# Substitutions in an antibody Fv against a lipoyl-binding domain

The target is a lipoyl-binding domain-containing protein from Desulfobulbaceae.

Target sequence: MITVNNQTYNVTVALADGSQVPTAGGITVAPAAAAAPEKEGTDVDAPTPGNIIKILVDVGENVVVNQPLVVMEAMKMESEVNAPCAGKILAIHVGAGDAVQASESLLTIG

Starting Fv, numbered sequentially along each chain: VH: QVQLQQSGAELVKPGASVKLSCKASGYTFTTYNMYWVKQRPGQGLEWIGEIEPLKGIANFNEKFKSKATLTVDKSSSTAYMQLSSLTSEDSAVYYCTREPNHRYWGQGTLVTVSA VL: DIQMTQSPASLSVSVGETVTITCRASENILILLAWYQQKQGKSPQLLVYAVSNLKDGVPSRFSGSGSGTQYSLKINSLQSEDFGSYYCQHYLRDPYTFGGGTKLEIK

In silico complex, binder last:
């Protein structure tokens, strides 16, 4: 960590390249991260902790706004997680029977 | 891509049991439930039940609850349905289909119950 | 259980005609309805899900509509490959029951 000040509040540990870099000396600690192709997409996150009961869509499907995507169970109640936007299902990150935490990404729409 | 390959035709006697298989490929087996459907000759479709592959939990149409048993083998990505105490009313084609919306279907397994 | 009442049970029509098949649910199924086509000797195949969404590869002459308890499948300008049996199904909660089917035959 290069930033000093009351270390408890500035958690930007820019150990890496934009952050602490020697000028002409190489940075041996910063491995070049292979940039995965970035694709714009909207993650659909779990609104609460719970269990995945069923998945209502498949990868490659086109969906419309508010279309049910996943059925979850939280504390005795089943509820649907609906599409926040129209688009194509790019990836599904969970399966039936999985336990998930709040804000965990369930699938990605692009 | 997604394929559901079912076991071959069965000729069985009344009172016996039969175990049908459905091997899945082209997707992660535990992502989706597997459904089973019955179709007697010249008749419509009946939903038998479903199984969640991760935990092996099954739910049944009440009509089939004492007739059918559903299991999975996750290591081989294969779902099974056992039919017990066979009668002539059990002679049918049986399909496995994958959630959601019965989107993919196996080719069907003909079961013939004959004395 | 949710009962699905499908009509007509059979139709005899010519290539090029437009047909409508209807499906009534015994209770509101919240647009969770699918349509399947089954050709003689083959497995059923999904055509439409969530009332109006065509599965990839399904020709645009097929369309679904409806809400609540009343749903329909429309086939415009029938082609020879469209003859066979059609089934509706709800998928709101188990058991996921099918309609009784509609046999579509060449006149």
């Amino acid at each position: 960590m290069i930033t000093v000040n009351n270390q408890t509040y500035n958690v930007t540990v820019a150990l890496a390249d934009g952050s602490q870099v020697p000028t002409a000396g190489g940075i041996t600690v910063a491995p070049a991260a292979a940039a995965a192709p970035e694709k714009e997409g909207t993650d659909v996150d779990a609104p609460t902790p719970g269990n995945i009961i069923k998945i209502l869509v498949d990868v490659g499907e086109n969906v419309v706004v508010n279309q049910p995507l996943v059925v979850m169970e939280a504390m005795k109640m089943e509820s649907e997680v609906n599409a926040p936007c129209a688009g194509k299902i790019l990836a599904i990150h969970v399966g039936a029977g999985d336990a998930v935490q709040a804000s965990e990404s369930l699938l990605t729409i692009g | 891509q997604v394929q559901l390959q079912q076991s071959g035709a069965e000729l069985v006697k009344p009172g016996a049991s039969v175990k049908l298989s459905c091997k899945a490929s082209g997707y992660t087996f535990t992502t989706y439930n597997m459904y089973w459907v019955k179709q007697r000759p010249g008749q419509g479709l009946e939903w038998i039940g479903e199984i969640e592959p991760l935990k092996g939990i099954a739910n049944f149409n009440e009509k089939f609850k004492s007739k059918a048993t559903l299991t999975v083998d996750k290591s081989s990505s294969t779902a099974y349905m056992q039919l017990s105490s066979l009668t002539s009313e059990d002679s049918a084609v049986y399909y496995c289909t994958r959630e959601p919306n019965h989107r993919y279907w196996g080719q069907g397994t003909l079961v013939t119950v004959s004395a | 259980d949710i009962q699905m009442t499908q009509s007509p049970a059979s139709l005899s029509v010519s290539v090029g005609e437009t047909v409508t098949i209807t499906c009534r649910a015994s209770e509101n199924i919240l647009i969770l309805l699918a349509w399947y086509q089954q050709k003689q000797g083959k497995s059923p195949q999904l055509l439409v899900y969530a009332v109006s969404n065509l599965k990839d590869g399904v020709p645009s002459r097929f369309s679904g509509s409806g809400s609540g308890t009343q749903y329909s499948l429309k086939i415009n300008s029938l082609q020879s490959e469209d003859f066979g049996s059609y089934y509706c199904q709800h998928y709101l909660r188990d058991p996921y029951t099918f309609g009784g089917g509609t046999k579509l035959e060449i006149k």

All structures and binding effects described here are computed predictions, not measurements.

## Round 1

VH receives two substitutions, E to M at position 52 and P to G at position 100, and predicted affinity increases greatly. The starting Fv cannot be placed reliably on the target. Now VH M52, in CDR-H2, rests against target I53, A96 and G97, while VH G100, in CDR-H3, grazes target I55 and L56. Methionine plausibly suits its nonpolar patch better than glutamate, and glycine may let the loop approach more closely. Their effects are not separated, and both enter the baseline.

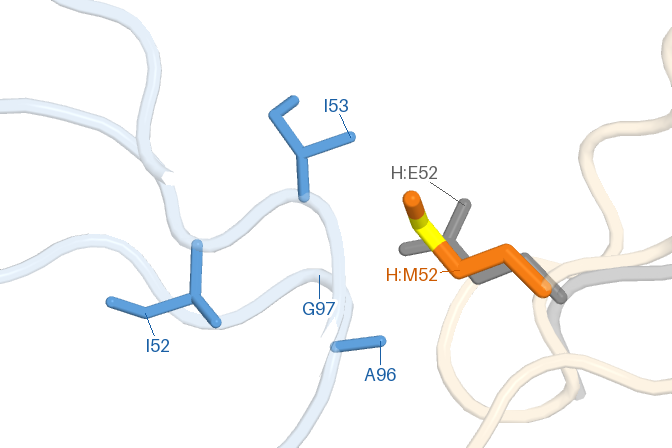
VH E to M at position 52, with the old side chain gray, the new one orange, and target I52, I53, A96 and G97 blue. Only one of the repeated predictions is pictured each time, with dashes for its possible hydrogen bonds; the text goes by what most predictions agree on, which may be fewer bonds.

## Round 2

With VH changed from T to A at position 31, Y to F at position 32 and Y to N at position 104, predicted affinity holds about steady. In CDR-H1, VH A31 keeps a backbone hydrogen bond with target A96 but loses packing against I55 and G95. VH F32 still meets target I55 but, lacking a hydroxyl, no longer bonds to V57 or D58. VH N104 gives up only a marginal contact. New salt bridges from VH E50 and VL D94 to target K54 may offset these losses. The baseline stays.

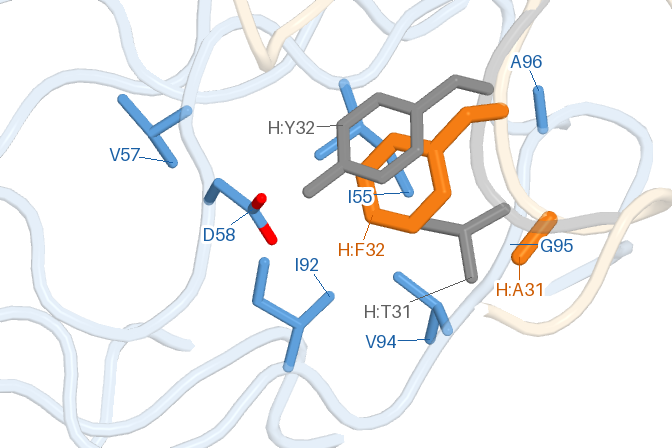
VH Y to F at position 32 and T to A at position 31, near target I55, V57, D58, G95 and A96.

## Round 3

Substituting Y to P at position 32 and E to D at position 99 in VH decreases predicted affinity sharply. In the baseline, VH Y32 engages target I55, V57 and D58, and VH E99 forms a salt bridge with target K54. The variant has no dependable binding mode. Proline removes the aromatic ring and may distort CDR-H1, though either substitution could contribute.

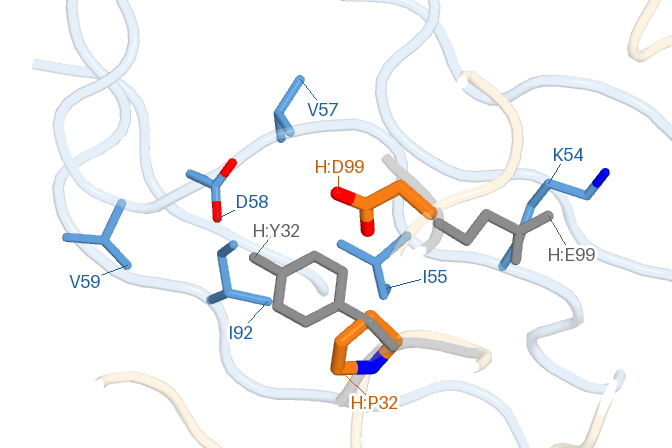
VH Y to P at position 32 and E to D at position 99, overlaid on the baseline pose near target K54, I55, V57 and D58.

## Round 4

The VH substitutions K to N at position 55 and G to V at position 100 bring a large decrease in predicted affinity. VH K55 had hydrogen-bonded to the backbone of target G97, and VH G100 lay beside target I55 and L56. The variant's placement is uncertain, so crowding by the branched valine is only a possible cause.

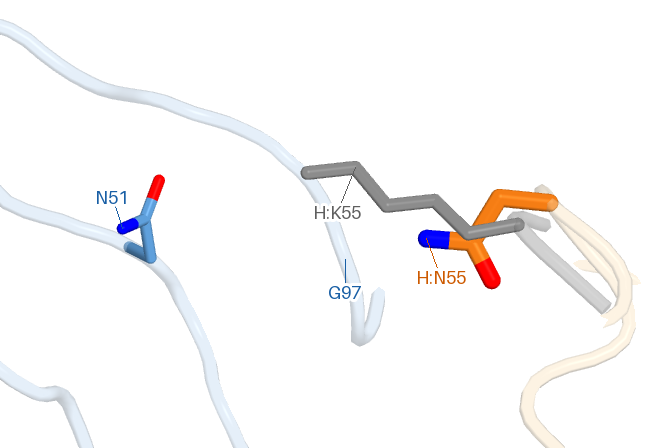
VH K to N at position 55, overlaid on the baseline pose near target N51 and G97.

## Round 5

In VL, L to F at position 32 and Y to L at position 91 together decrease predicted affinity greatly. The original residues only brush target E80 and K54, respectively, yet the variant no longer docks convincingly. Such light contacts do not explain the loss.

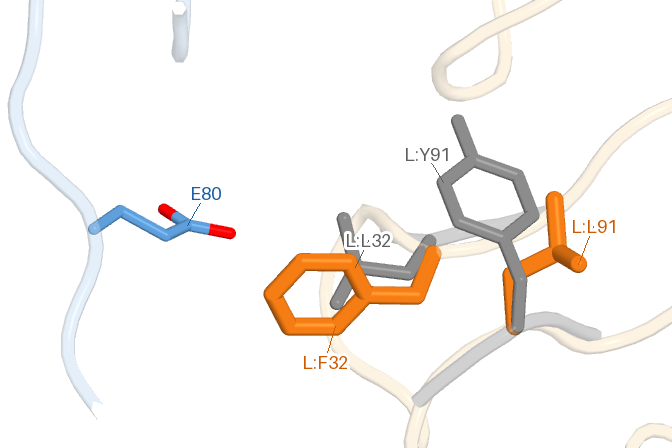
VL L to F at position 32 and Y to L at position 91, overlaid on the baseline pose near target E80.

## Round 6

A single VH substitution, Y to N at position 32, decreases predicted affinity steeply. Tyrosine lies against target I55 and V57 and hydrogen-bonds to D58 and the V57 backbone. Asparagine scarcely reaches the two aliphatic residues, and VH T31 loses contact with target G95. Since phenylalanine is tolerated in round 2, the ring probably matters more than the hydroxyl.

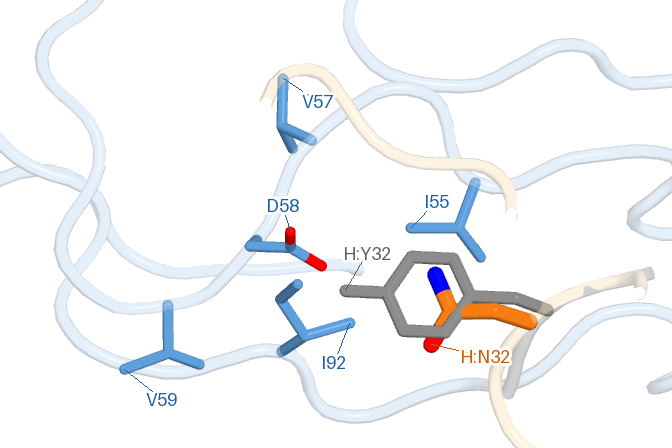
VH Y to N at position 32, beside target I55, V57 and D58.

## Round 7

When VL changes from L to V at position 32, predicted affinity increases. This CDR-L1 residue trades a glancing contact with target E80 for packing against P68, which VL L30 now also meets. The shorter side chain may let the loop settle against the proline ring. VH E50 gains a salt bridge to target K54 and VH N101 a backbone hydrogen bond to target D58, although some other VH contacts lapse. The variant becomes the baseline.

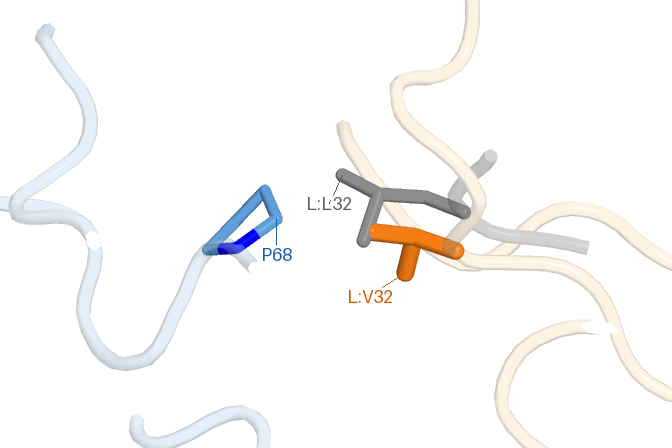
VL L to V at position 32, near target P68, with the previous binder overlaid on the new pose.

## Round 8

VH K to R at position 55 and N to M at position 101 are combined with VL I to T at position 31, and predicted affinity decreases. VH R55 preserves the contacts with target G97. VH M101 still touches target V57 but lacks asparagine's hydrogen bonds with L56, D58 and E61. The smaller VL T31 loses target Q67, and VL packing at target P68 and E80 also thins. The latter two substitutions are thus the likelier causes.

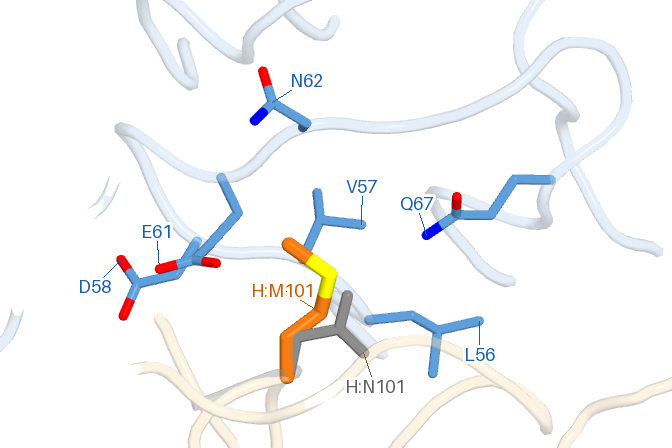
VH N to M at position 101, among target L56, V57, D58 and E61.

## Round 9

On its own, N to H at position 101 of VH decreases predicted affinity sharply. Histidine hydrogen-bonds to target E61 and the L56 backbone, but asparagine's main-chain bonds to target L56 and D58 disappear, along with its packing against V57. In this baseline, the larger ring may hold the CDR-H3 backbone away from the target.

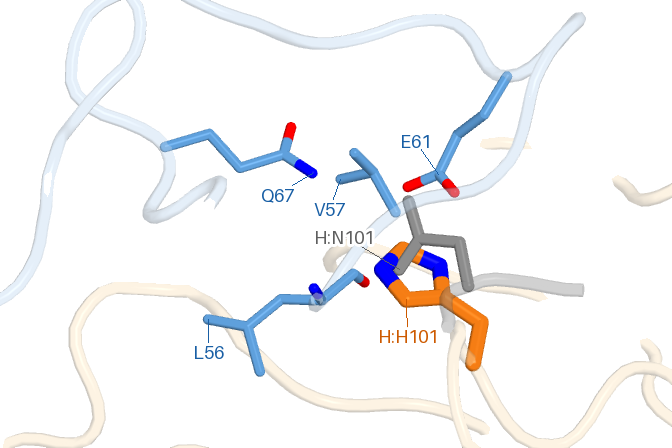
VH N to H at position 101, near target L56, V57, E61 and Q67, with the baseline overlaid on the new pose.

## Round 10

Shortening a VH side chain, E to D at position 99, produces a large decrease in predicted affinity. Glutamate lightly contacts target K54, I55 and D58, and aspartate retains the first two along with the charge. This small difference leaves the size of the effect unexplained.

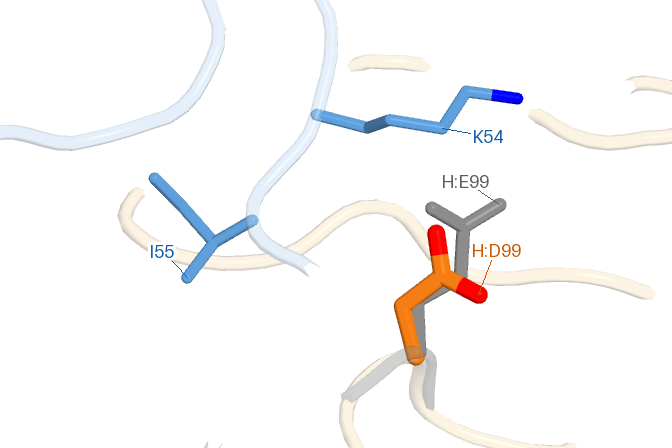
VH E to D at position 99, beside target K54 and I55.

## Round 11

Pairing VH Y to M at position 32 with VL V to I at position 32 decreases predicted affinity greatly. VH M32 lies along target I55, V57 and D58 but loses tyrosine's hydrogen bond to V57, and VL I32 loses target P68. The Fv shifts, with VH E99 replacing VH E50 in a salt bridge to target K54. Both sites may need a particular shape, beyond hydrophobicity alone.

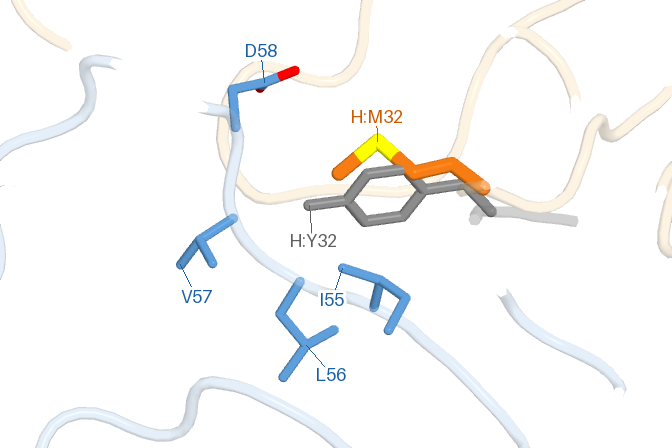
VH Y to M at position 32, near target I55, L56, V57 and D58, with the baseline overlaid on the new pose.

## Round 12

VH E to D at position 99 and R to Q at position 103 accompany VL Y to Q at position 96, and predicted affinity increases. VH D99 keeps faint contacts with target K54, I55 and D58. VH Q103 skims target D58, whereas arginine had no persistent partner. VL Q96 gives up tyrosine's hydrogen bond and packing with target K54. These contacts do not account for the gain, but the contrast with round 10 suggests that the other substitutions accommodate or outweigh the aspartate. All three enter the baseline.

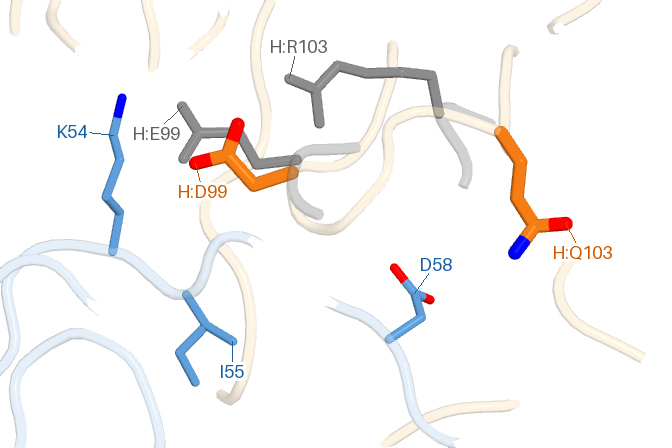
VH E to D at position 99 and R to Q at position 103, near target K54, I55 and D58.

## Round 13

After VH L to N at position 54, VH Q to K at position 103 and VL Q to Y at position 96, predicted affinity decreases steeply. Polar VH N54 loses leucine's close fit against target G97, and VH K103 loses the light contact with target D58. VL Y96 regains its hydrogen bond to target K54, but the salt bridge from VL R93 to target E80 breaks. No single cause can be isolated.

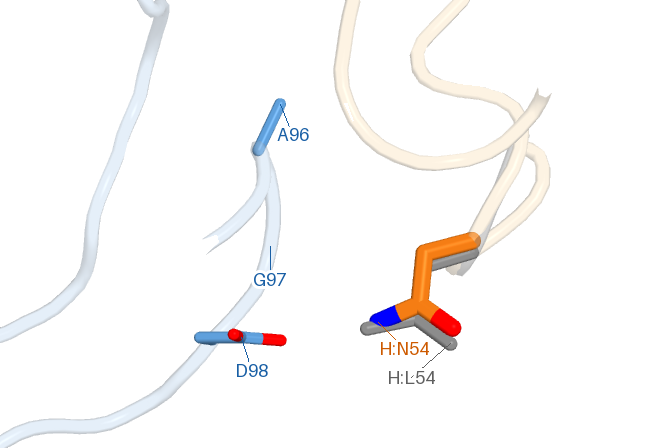
VH L to N at position 54, beside target A96, G97 and D98.

## Round 14

Combining VH L to F at position 54 with VL Y to F at position 49 and L to Y at position 92 decreases predicted affinity sharply. Each site loses packing: VH F54 with target G97, framework residue VL F49 with target E61, and VL Y92 with target P68 and E80. Aromatic rings may fit poorly where the leucines sat.

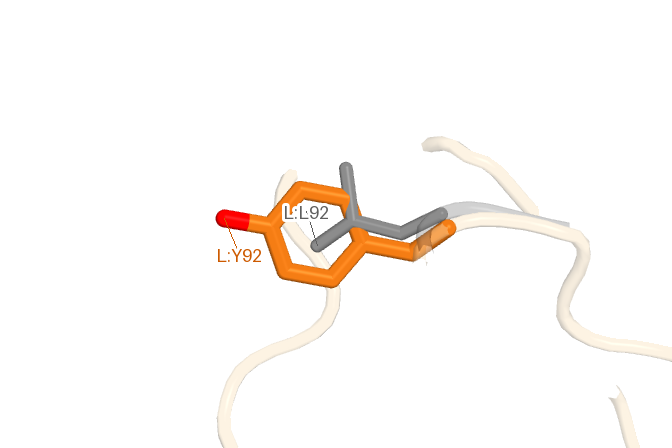
VL L to Y at position 92, with the baseline overlaid on the new pose and no target residue close enough to draw.

## Round 15

The VH pair L to K at position 54 and N to H at position 101 leaves predicted affinity essentially unchanged. VH K54 stays against target G97 and adds a salt bridge to target D98, while VH K55 loses its hydrogen bond to G97. VH H101 keeps the bond to target E61 and adds bonds to D58, including a main-chain one missing in round 9. The altered CDR-H3 or the new salt bridge may explain why histidine is tolerated here. The baseline is retained.

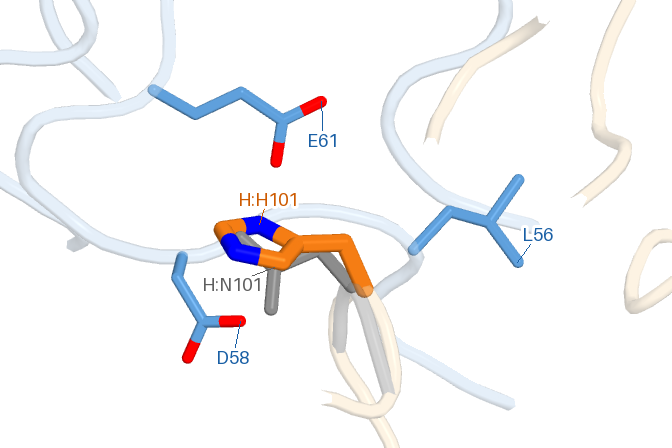
VH N to H at position 101, near target L56, D58 and E61.

## Round 16

VH G to L at position 100, with VL L to S at position 92 and D to E at position 94, decreases predicted affinity greatly. In the baseline, VH G100 pairs its backbone with that of target I55, VL L92 covers target P68 and E80, and VL D94 forms a salt bridge with target K54. No reliable complex emerges for the variant. As in round 4, a side chain replacing glycine may obstruct the approach, though neither round tests this alone.

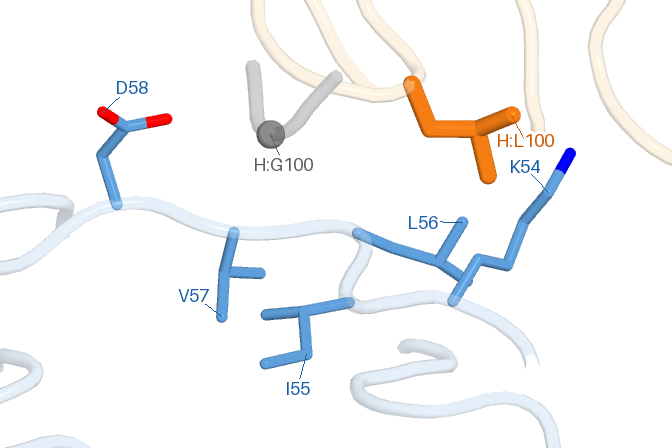
VH G to L at position 100, overlaid on the baseline pose beside target K54 through D58.

## Round 17

VH changes from N to Y at position 33 and M to Q at position 52, and predicted affinity shows a large decrease. VH Y33 meets target A96 but forfeits asparagine's hydrogen bond to the I53 backbone. VH Q52 loses target I53 and only grazes A96 and G97, consistent with this patch preferring a nonpolar partner. VL L92 and R93 also lose their contacts with target E80.

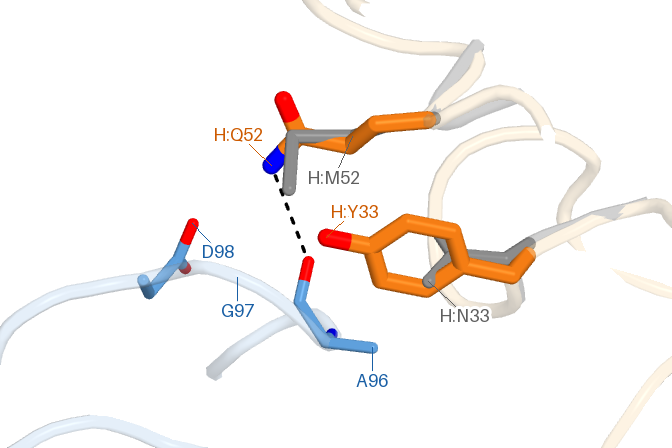
VH M to Q at position 52 and N to Y at position 33, near target A96, G97 and D98, with the baseline overlaid on the new pose.

## Round 18

Substituting K to A at position 55 of VL makes little difference to predicted affinity. Neither side chain at this CDR-L2 position keeps contact with the target, which probably explains the tolerance. The baseline stands.

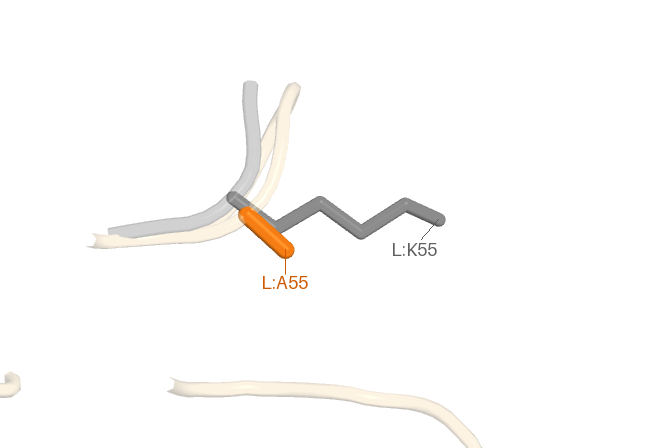
VL K to A at position 55, with no target residue close enough to draw.

## Final design and target preferences

The best design is that of round 12, with predicted affinity far above the start and a confidently modelled interface. It carries VH M52, D99, G100 and Q103, and VL V32 and Q96.

Final Fv: VH: QVQLQQSGAELVKPGASVKLSCKASGYTFTTYNMYWVKQRPGQGLEWIGEIMPLKGIANFNEKFKSKATLTVDKSSSTAYMQLSSLTSEDSAVYYCTRDGNHQYWGQGTLVTVSA VL: DIQMTQSPASLSVSVGETVTITCRASENILIVLAWYQQKQGKSPQLLVYAVSNLKDGVPSRFSGSGSGTQYSLKINSLQSEDFGSYYCQHYLRDPQTFGGGTKLEIK

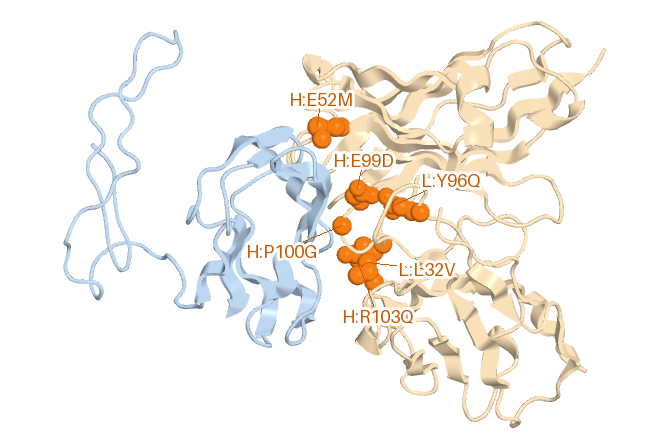
The final complex, with the target pale blue, the binder pale orange and side chains that differ from the start as orange spheres.

The predictions favor a binder that hydrogen-bonds to the target backbone from I53 to V57 while covering its nonpolar side chains. This calls for an aromatic residue at VH 32, a small polar one such as asparagine at VH 33, and glycine at VH 100. Around target A96 and G97, they favor methionine at VH 52 and a side chain with aliphatic length, leucine or lysine, at VH 54, supported by hydrogen bonds from VH T31 and K55. Acidic target D58 and E61 are met by VH R98 and a hydrogen-bonding residue at VH 101, where asparagine is more dependable than histidine.

In VL, the predictions favor compact V32, together with L30, I31 and L92, against target Q67 and P68. VL R93 and D94 supply charges complementary to target E80 and K54.

They disfavor removing the VH 32 ring, adding bulk at VH 100 or VL 32, placing polar residues at VH 52, and replacing VL L92. Many of these preferences rest on combined substitutions, and the outcomes at VH 99 and 101 show that a variant's predicted affinity depends on what accompanies each change.